# Side-chain requirements of a minibinder against ComF

The target was competence protein ComF from Legionellales, possibly a single domain of it. Its site combined short strands and loops near the N terminus with a helical region and adjoining loop farther along the chain.

Target sequence: MLRFPSACVICSQYHRENCAVCKNCMTLLQPLGHACQYCAFPLPDKDFLVCGQCAKVKPAFDKAFVMYQFEEPLRTLLHQYKYNGALYLRKFLVQLILSALPTEKTKTQCLIPVPLHPQRLRERGFNQAAEFSKHLAKTLKIPCELNLCKKILHTPAQVSLNGKARRNNLRHAFEIKNNAYRHITLVDDLLTTGSTANELAKLFKRQGVERVDIWCCARTC

Starting 94-residue minibinder: SLEELKEEFLIYFQHMFYVLHKLVLSGNSLLKKRKKQFKEISEKFAETLKEENKKEFLEIVEEFLKDIEKISLEQEKEKQEYYFNKFKKVLEKE

Modelled complex:
Amino acid sequence: MLRFPSACVICSQYHRENCAVCKNCMTLLQPLGHACQYCAFPLPDKDFLVCGQCAKVKPAFDKAFVMYQFEEPLRTLLHQYKYNGALYLRKFLVQLILSALPTEKTKTQCLIPVPLHPQRLRERGFNQAAEFSKHLAKTLKIPCELNLCKKILHTPAQVSLNGKARRNNLRHAFEIKNNAYRHITLVDDLLTTGSTANELAKLFKRQGVERVDIWCCARTC
Amino acid sequence: SLEELKEEFLIYFQHMFYVLHKLVLSGNSLLKKRKKQFKEISEKFAETLKEENKKEFLEIVEEFLKDIEKISLEQEKEKQEYYFNKFKKVLEKE
Repeated sequence: MLRFPSACVICSQYHRENCAVCKNCMTLLQPLGHACQYCAFPLPDKDFLVCGQCAKVKPAFDKAFVMYQFEEPLRTLLHQYKYNGALYLRKFLVQLILSALPTEKTKTQCLIPVPLHPQRLRERGFNQAAEFSKHLAKTLKIPCELNLCKKILHTPAQVSLNGKARRNNLRHAFEIKNNAYRHITLVDDLLTTGSTANELAKLFKRQGVERVDIWCCARTC
Repeated sequence: SLEELKEEFLIYFQHMFYVLHKLVLSGNSLLKKRKKQFKEISEKFAETLKEENKKEFLEIVEEFLKDIEKISLEQEKEKQEYYFNKFKKVLEKE
């Protein structure tokens, strides 16, 4: 049967790994190392367990699982996946998420992709988190809920009617269908401030969810 | 299946487009070897196609391999989509 070989997208060397990045070039990725037990923000000292922000205000989500910093070469690869439809990177990126997971079997009941803004979905043609969630779900034998959560924007007219207070609420524009889950995992490509994940976690916990984890390919630092 | 093989070729093309273009932009000596590899594998895949589509497919391969050395970084996405769609259109005739 004809098979298509892999050349590493970083070094261009032929390799036998069934993904776009060879073992040697994996060493170019920058691990987070010691990090905040909630949001995975890097910590300078092993004596610290929580970053300053999470110590001030505990997030609604319980734990972010991320292995790598959002730095080169990963920064470019994630951009290619998001904007160039680089489908050949999907398996590599899913492996990055898997590398961050605990050795113990997860108790998460379902994977929920962080929704993409409808305008961005039109521009990109797909939701990266949904693709990751489907592949993770198959690999881990965990259900994936593609339609449980949606991002919605208020119109400019709605903002005008409510003044400044309503402008602050524009970023909190998610709808979540009723569910009976106790432990869920939000899936995304990149973790930045965690504000989106935090807002989603608040909504899910309001519905009775007890634990919300976050799985991502990379974290900004 | 033949449909799976066609889809796998399109993913392979997309992958090799960016690998080859990176080699072009960096002046890397592997460019010649990777172009030859792409050509040989594409020719082997073309043997699975109907004769009328095989000729058109291979013309796209030759056009692409000549053009890749001239593509600027700014043109990268546009040209990747151009060749991807040309391959896809030929394979849809199968």

All structures and binding effects were computed rather than measured, and may be mistaken. Each step mutated the incumbent, the best design up to that point.

## The first helix opposite target Ala7 and Tyr88

The predicted binding outcome for binder Tyr18→Arg, relative to the starting design, was a wash. Both side chains lay against target Tyr88, suggesting that arginine's long stem could stand in for the ring. Binder Lys77 lost a hydrogen bond to the target backbone, while binder His15 gained contact with target Ser6. Tyrosine was retained.

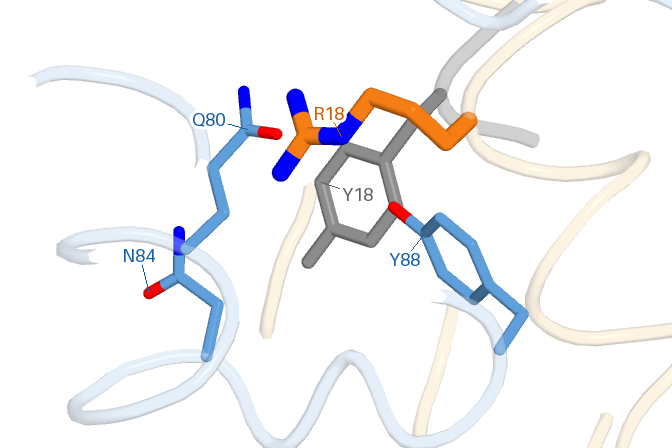
Binder Tyr18→Arg near target Gln80, Asn84 and Tyr88, with the old side chain gray, the new one orange and target residues blue. Throughout, dashed lines are the polar contacts of just the one model drawn; the discussion ignores those that don't recur across predictions.

Given Tyr12→Ile and His15→Trp together, the variant was expected to bind less well than the incumbent. Binder Tyr12 had covered target Phe4 and Pro5, and binder His15 had hydrogen-bonded to the backbone of target Ala7. The variant could not be placed reliably on the target, and neither mutation could be blamed alone. Both were dropped.

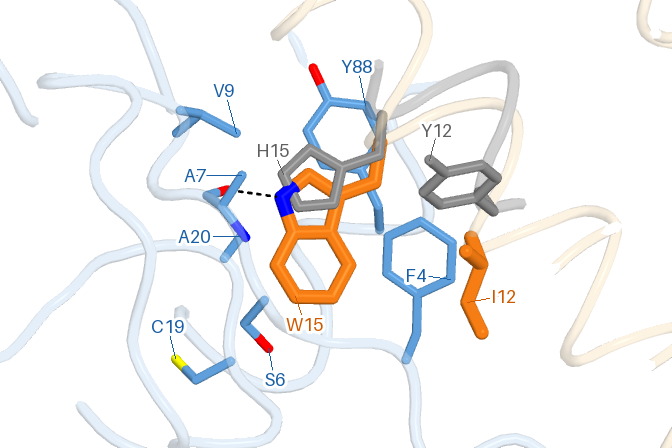
Binder Tyr12→Ile and His15→Trp with target Phe4, Ala7, Ala20 and Tyr88.

Predicted binding with His15→Asn improved, and the mutation was adopted. Asparagine preserved the hydrogen bond to target Ala7 and the contact with target Tyr88, but rested against Ala7 instead of target Ala20. Binder Met16 also reached target Tyr14. A smaller polar group may have satisfied the strand's backbone with less crowding.

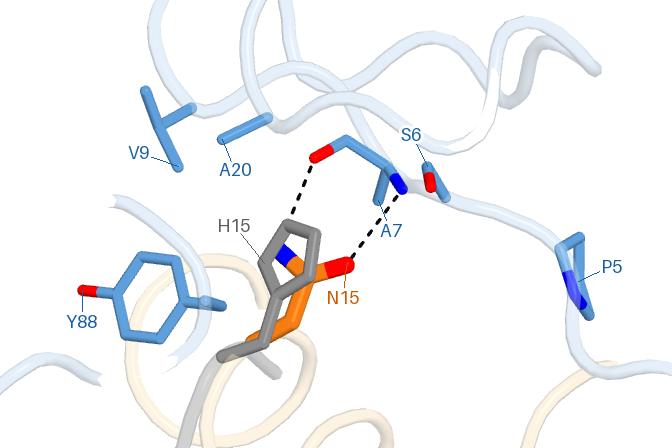
Binder His15→Asn with target Ala7, Ala20 and Tyr88.

## The periphery and the target's Gly85 loop

Lys32→Leu, in the binder's second helix, left modelled binding about as it was. Neither residue engaged the target consistently, which probably explained the indifference to charge. Lysine stayed.

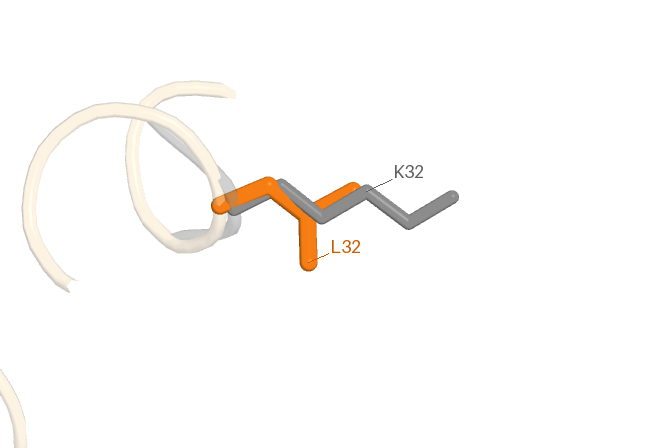
Binder Lys32→Leu, with no target residue near enough to draw.

Predicted affinity after Leu5→Tyr was essentially unchanged. In the first helix, tyrosine maintained leucine's contacts with target Leu2 and Phe4 and extended to target Met1. Touching a chain end, which is often mobile, apparently added little, and the mutation was not kept.

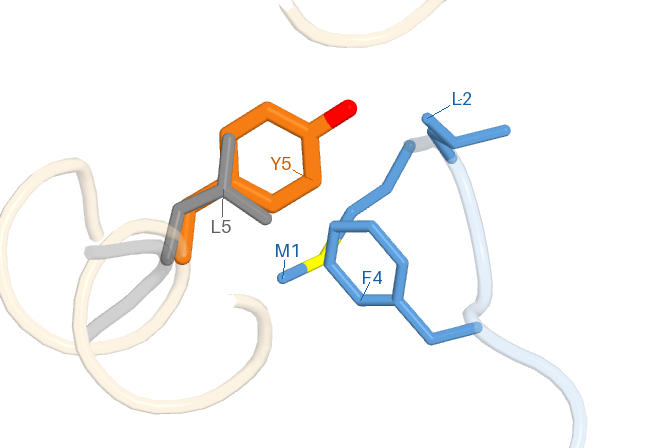
Binder Leu5→Tyr with target Met1, Leu2 and Phe4.

The computed outcome for Gln14→His was a loss of binding against the incumbent. From the first helix, glutamine had hydrogen-bonded to the backbones of target Gly85 and Leu87. Histidine lay against target Ala86 and Tyr88 but kept only the Gly85 bond. The flexible amide, which was retained, seemed better able to bridge this stretch.

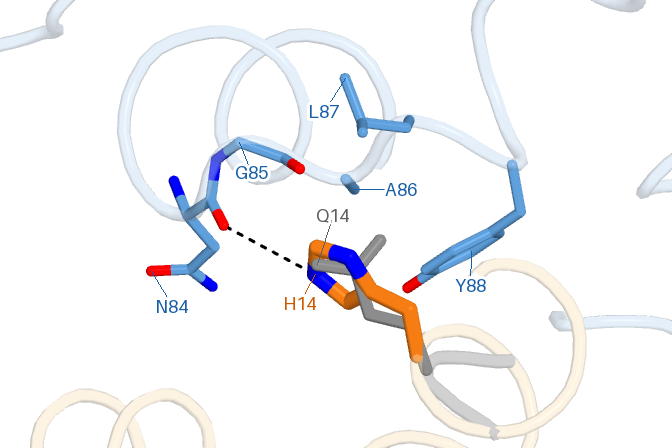
Binder Gln14→His with target Gly85, Ala86, Leu87 and Tyr88.

## The second helix opposite target Ser12 to Arg16

With Arg34→Ile, the variant was expected to far surpass the incumbent in binding, and replaced it. Arginine had hydrogen-bonded to the target's Ser12 backbone and Gln13 while leaning on its Tyr14. Isoleucine only grazed Ser12 and Tyr14, and binder Tyr18 gained contact with target Val9. These contacts did not readily explain so large a gain. Possibly arginine's bonds had not repaid the cost of immobilizing and desolvating it.

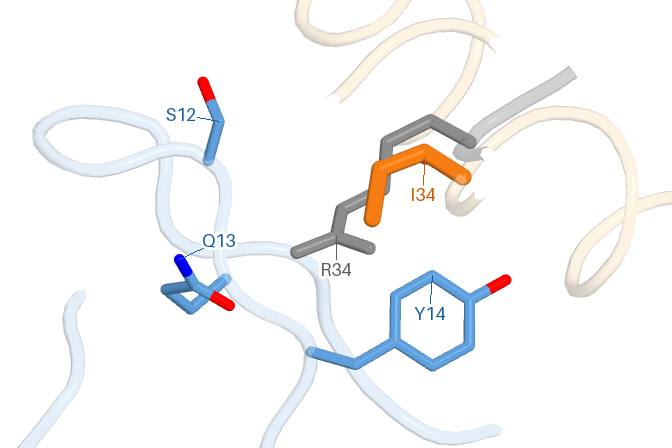
Binder Arg34→Ile with target Ser12, Gln13 and Tyr14.

Modelled binding with Ile41→Glu improved, and this mutation was also carried forward. Isoleucine had touched target Phe4, Pro5 and Tyr14. Glutamate kept the Pro5 contact and formed a salt bridge with target Arg16, which plausibly outweighed the lost nonpolar packing. Other shifts may have mattered: binder Tyr18 gained a hydrogen bond to target Gln80, while binder Tyr12 lost one to target Tyr14.

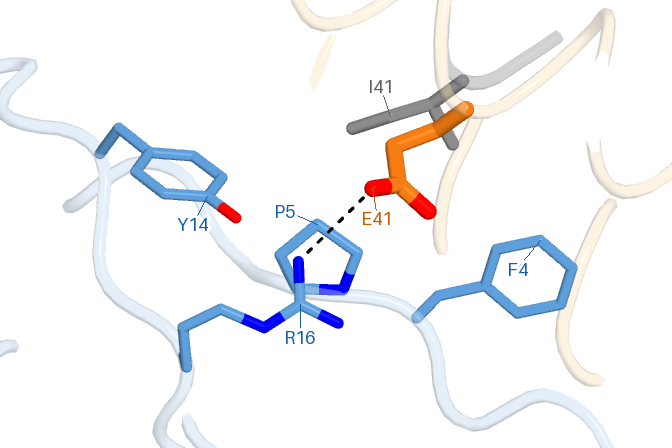
Binder Ile41→Glu with target Phe4, Pro5, Tyr14 and Arg16.

## The patch around target Leu87 and Tyr88

Gln14→Phe, in the binder's first helix, greatly weakened predicted binding and was rejected. The ring still met target Tyr88 but could not hydrogen-bond to the backbone of target Gly85 or Leu87. Together with the milder loss for histidine, which had kept the Gly85 bond, this implied that the position depended on polar backbone recognition.

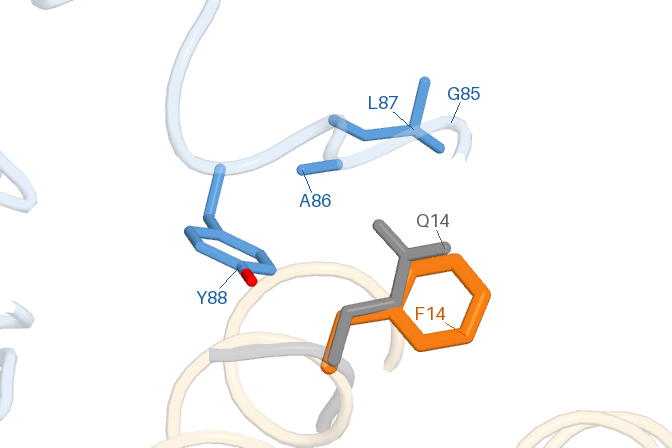
Binder Gln14→Phe with target Gly85, Leu87 and Tyr88.

Computed affinity after Ser1→Asp and Ile11→Glu was reduced, so neither was kept. Binder Ser1 had only brushed target Met1, and aspartate made no lasting contact. Binder position 11 exchanged packing against target Leu87 and Tyr88 for a salt bridge with target Arg90. Loss of nonpolar cover was a plausible cause, although the mutations were not tested separately.

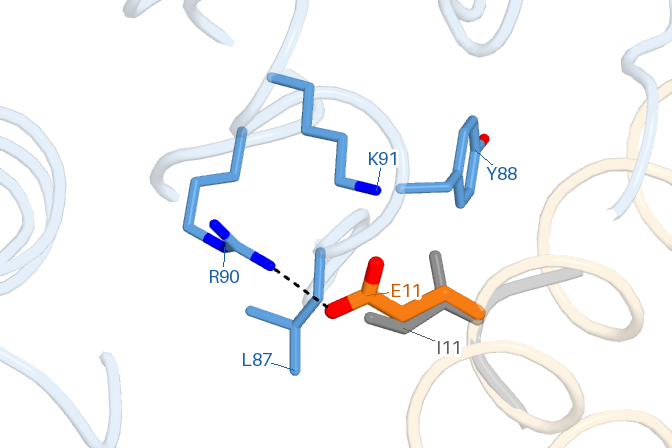
Binder Ile11→Glu with target Leu87, Tyr88 and Arg90.

For Tyr18→Leu, the predicted outcome was a large loss of binding, and the incumbent stood. Tyrosine had spanned target Val9, Gln80 and Tyr88, hydrogen-bonding to Gln80, whereas leucine reached only Tyr88. Binder Gln14 also lost its bond to target Gly85. The shorter, branched side chain appeared unable to connect the two parts of the site.

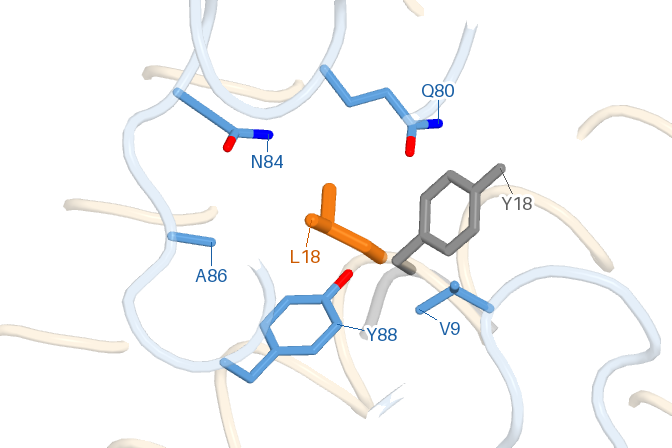
Binder Tyr18→Leu with target Val9, Gln80 and Tyr88.

## The target's N-terminal segment and the binder's flanks

Given Glu8→Lys, the variant was expected to fall far short of the incumbent in binding and was discarded. Either side chain rested on target Phe4. Farther along the first helix, however, binder Gln14 lost its bond to target Gly85, and binder Tyr18 lost both its bond to target Gln80 and its contact with target Val9. Charge reversal near a basic target segment may have shifted the helix.

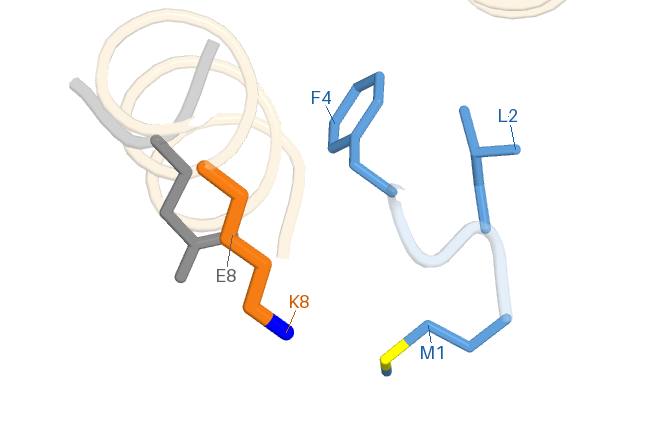
Binder Glu8→Lys with target Met1, Leu2 and Phe4.

Predicted binding with Glu8→Gln worsened, so glutamate remained. Contact with target Phe4 persisted, and the contacts offered no explanation. A loss on neutralization and a larger one on reversal nevertheless suggested longer-range electrostatic attraction, perhaps involving target Arg3.

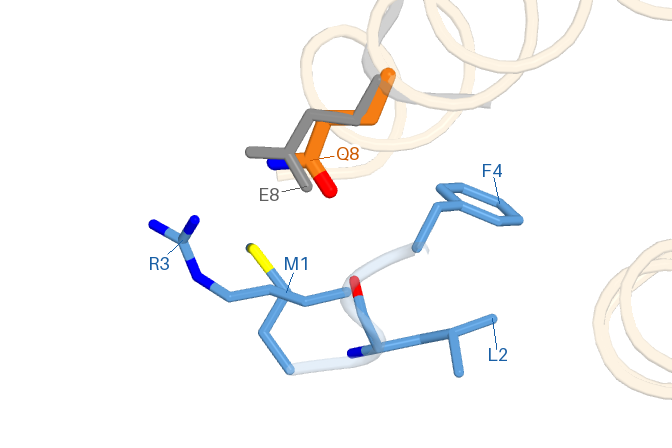
Binder Glu8→Gln with target Leu2, Arg3 and Phe4.

Tyr18→His, in the binder's first helix, left computed binding about level and was not adopted. Histidine gave up target Gln80 but, unlike leucine, still touched both target Val9 and Tyr88. The Gln80 hydrogen bond therefore seemed dispensable. A flat group with enough reach may have mattered more, consistent with the earlier tolerance of arginine.

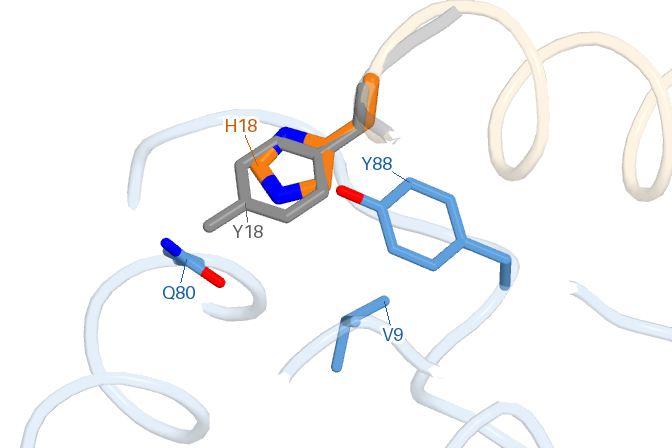
Binder Tyr18→His with target Val9, Gln80 and Tyr88.

Predicted affinity after binder Leu2→Lys and Lys33→Glu was improved, and both entered the incumbent. Neither position held the target steadily before or after. Elsewhere, binder Tyr12 regained its hydrogen bond to target Tyr14, binder Met16 returned to that ring, and binder Glu41 met target Phe4. The benefit was presumably indirect and could not be assigned to either mutation.

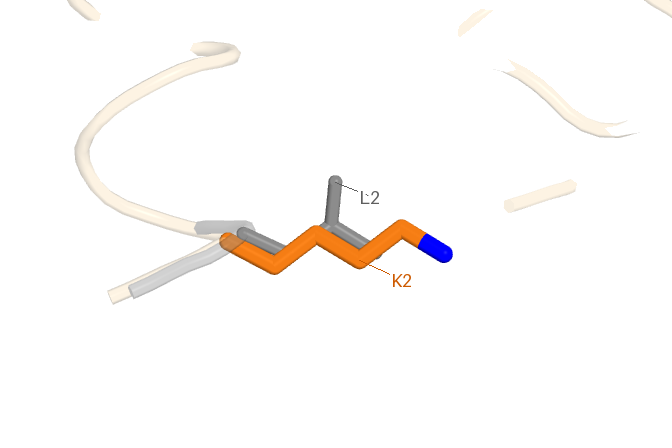
Binder Leu2→Lys, with no target residue near enough to draw.

The modelled outcome for Asn15→His, a reversion, was a large loss of binding, and asparagine stayed. Histidine kept the bond to target Ala7 and added contacts with target Ser6, Val9 and Ala20. However, binder Leu5 left target Phe4, and binder Tyr12 lost its hold on target Pro5 and Tyr14. The bulkier ring may have displaced the helix, in agreement with the earlier step in the opposite direction.

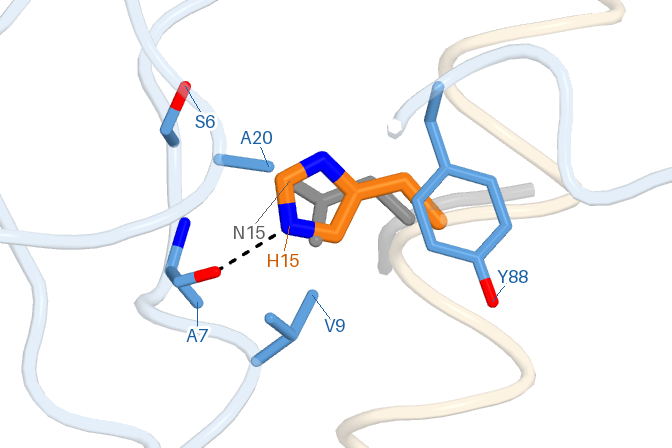
Binder Asn15→His with target Ser6, Ala7, Val9, Ala20 and Tyr88.

## The assembled interface

The best design combined Leu2→Lys, His15→Asn, Lys33→Glu, Arg34→Ile and Ile41→Glu. It was predicted to bind far better than the start, through a confidently modelled interface.

Final sequence: SKEELKEEFLIYFQNMFYVLHKLVLSGNSLLKEIKKQFKEESEKFAETLKEENKKEFLEIVEEFLKDIEKISLEQEKEKQEYYFNKFKKVLEKE

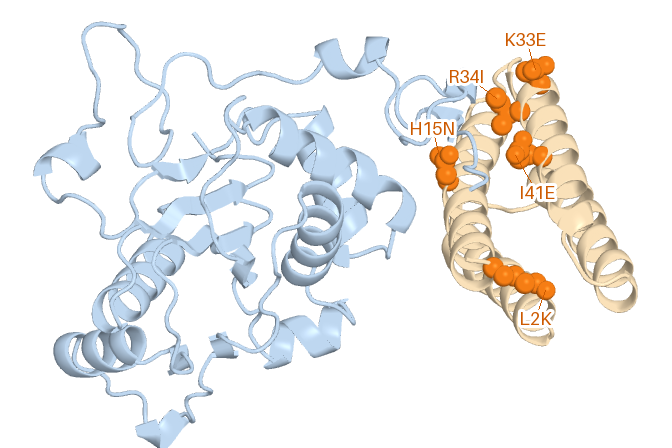
The final complex, with the target pale blue, the binder pale orange and side chains differing from the start as orange spheres.

The predictions favored a first helix presenting amides to the target backbone: binder Gln14 to target Gly85 and Leu87, and a compact binder Asn15 to target Ala7. Around these, they favored tyrosine or histidine at binder position 18, spanning target Val9 and Tyr88, an acid at position 8, and probably a nonpolar residue at position 11. Binder Leu5, Phe9, Tyr12 and Phe45 clustered around target Phe4. On the second helix, isoleucine was preferred to arginine at position 34, and glutamate at position 41 complemented target Arg16.

The predictions disfavored rings at binder positions 14 and 15, leucine at 18, and removal or reversal of the charge at 8. An added contact or salt bridge did not help predicted binding in the variants that also gave up packing on target Phe4 by binder Leu5, or on target Leu87 and Tyr88 by binder Ile11.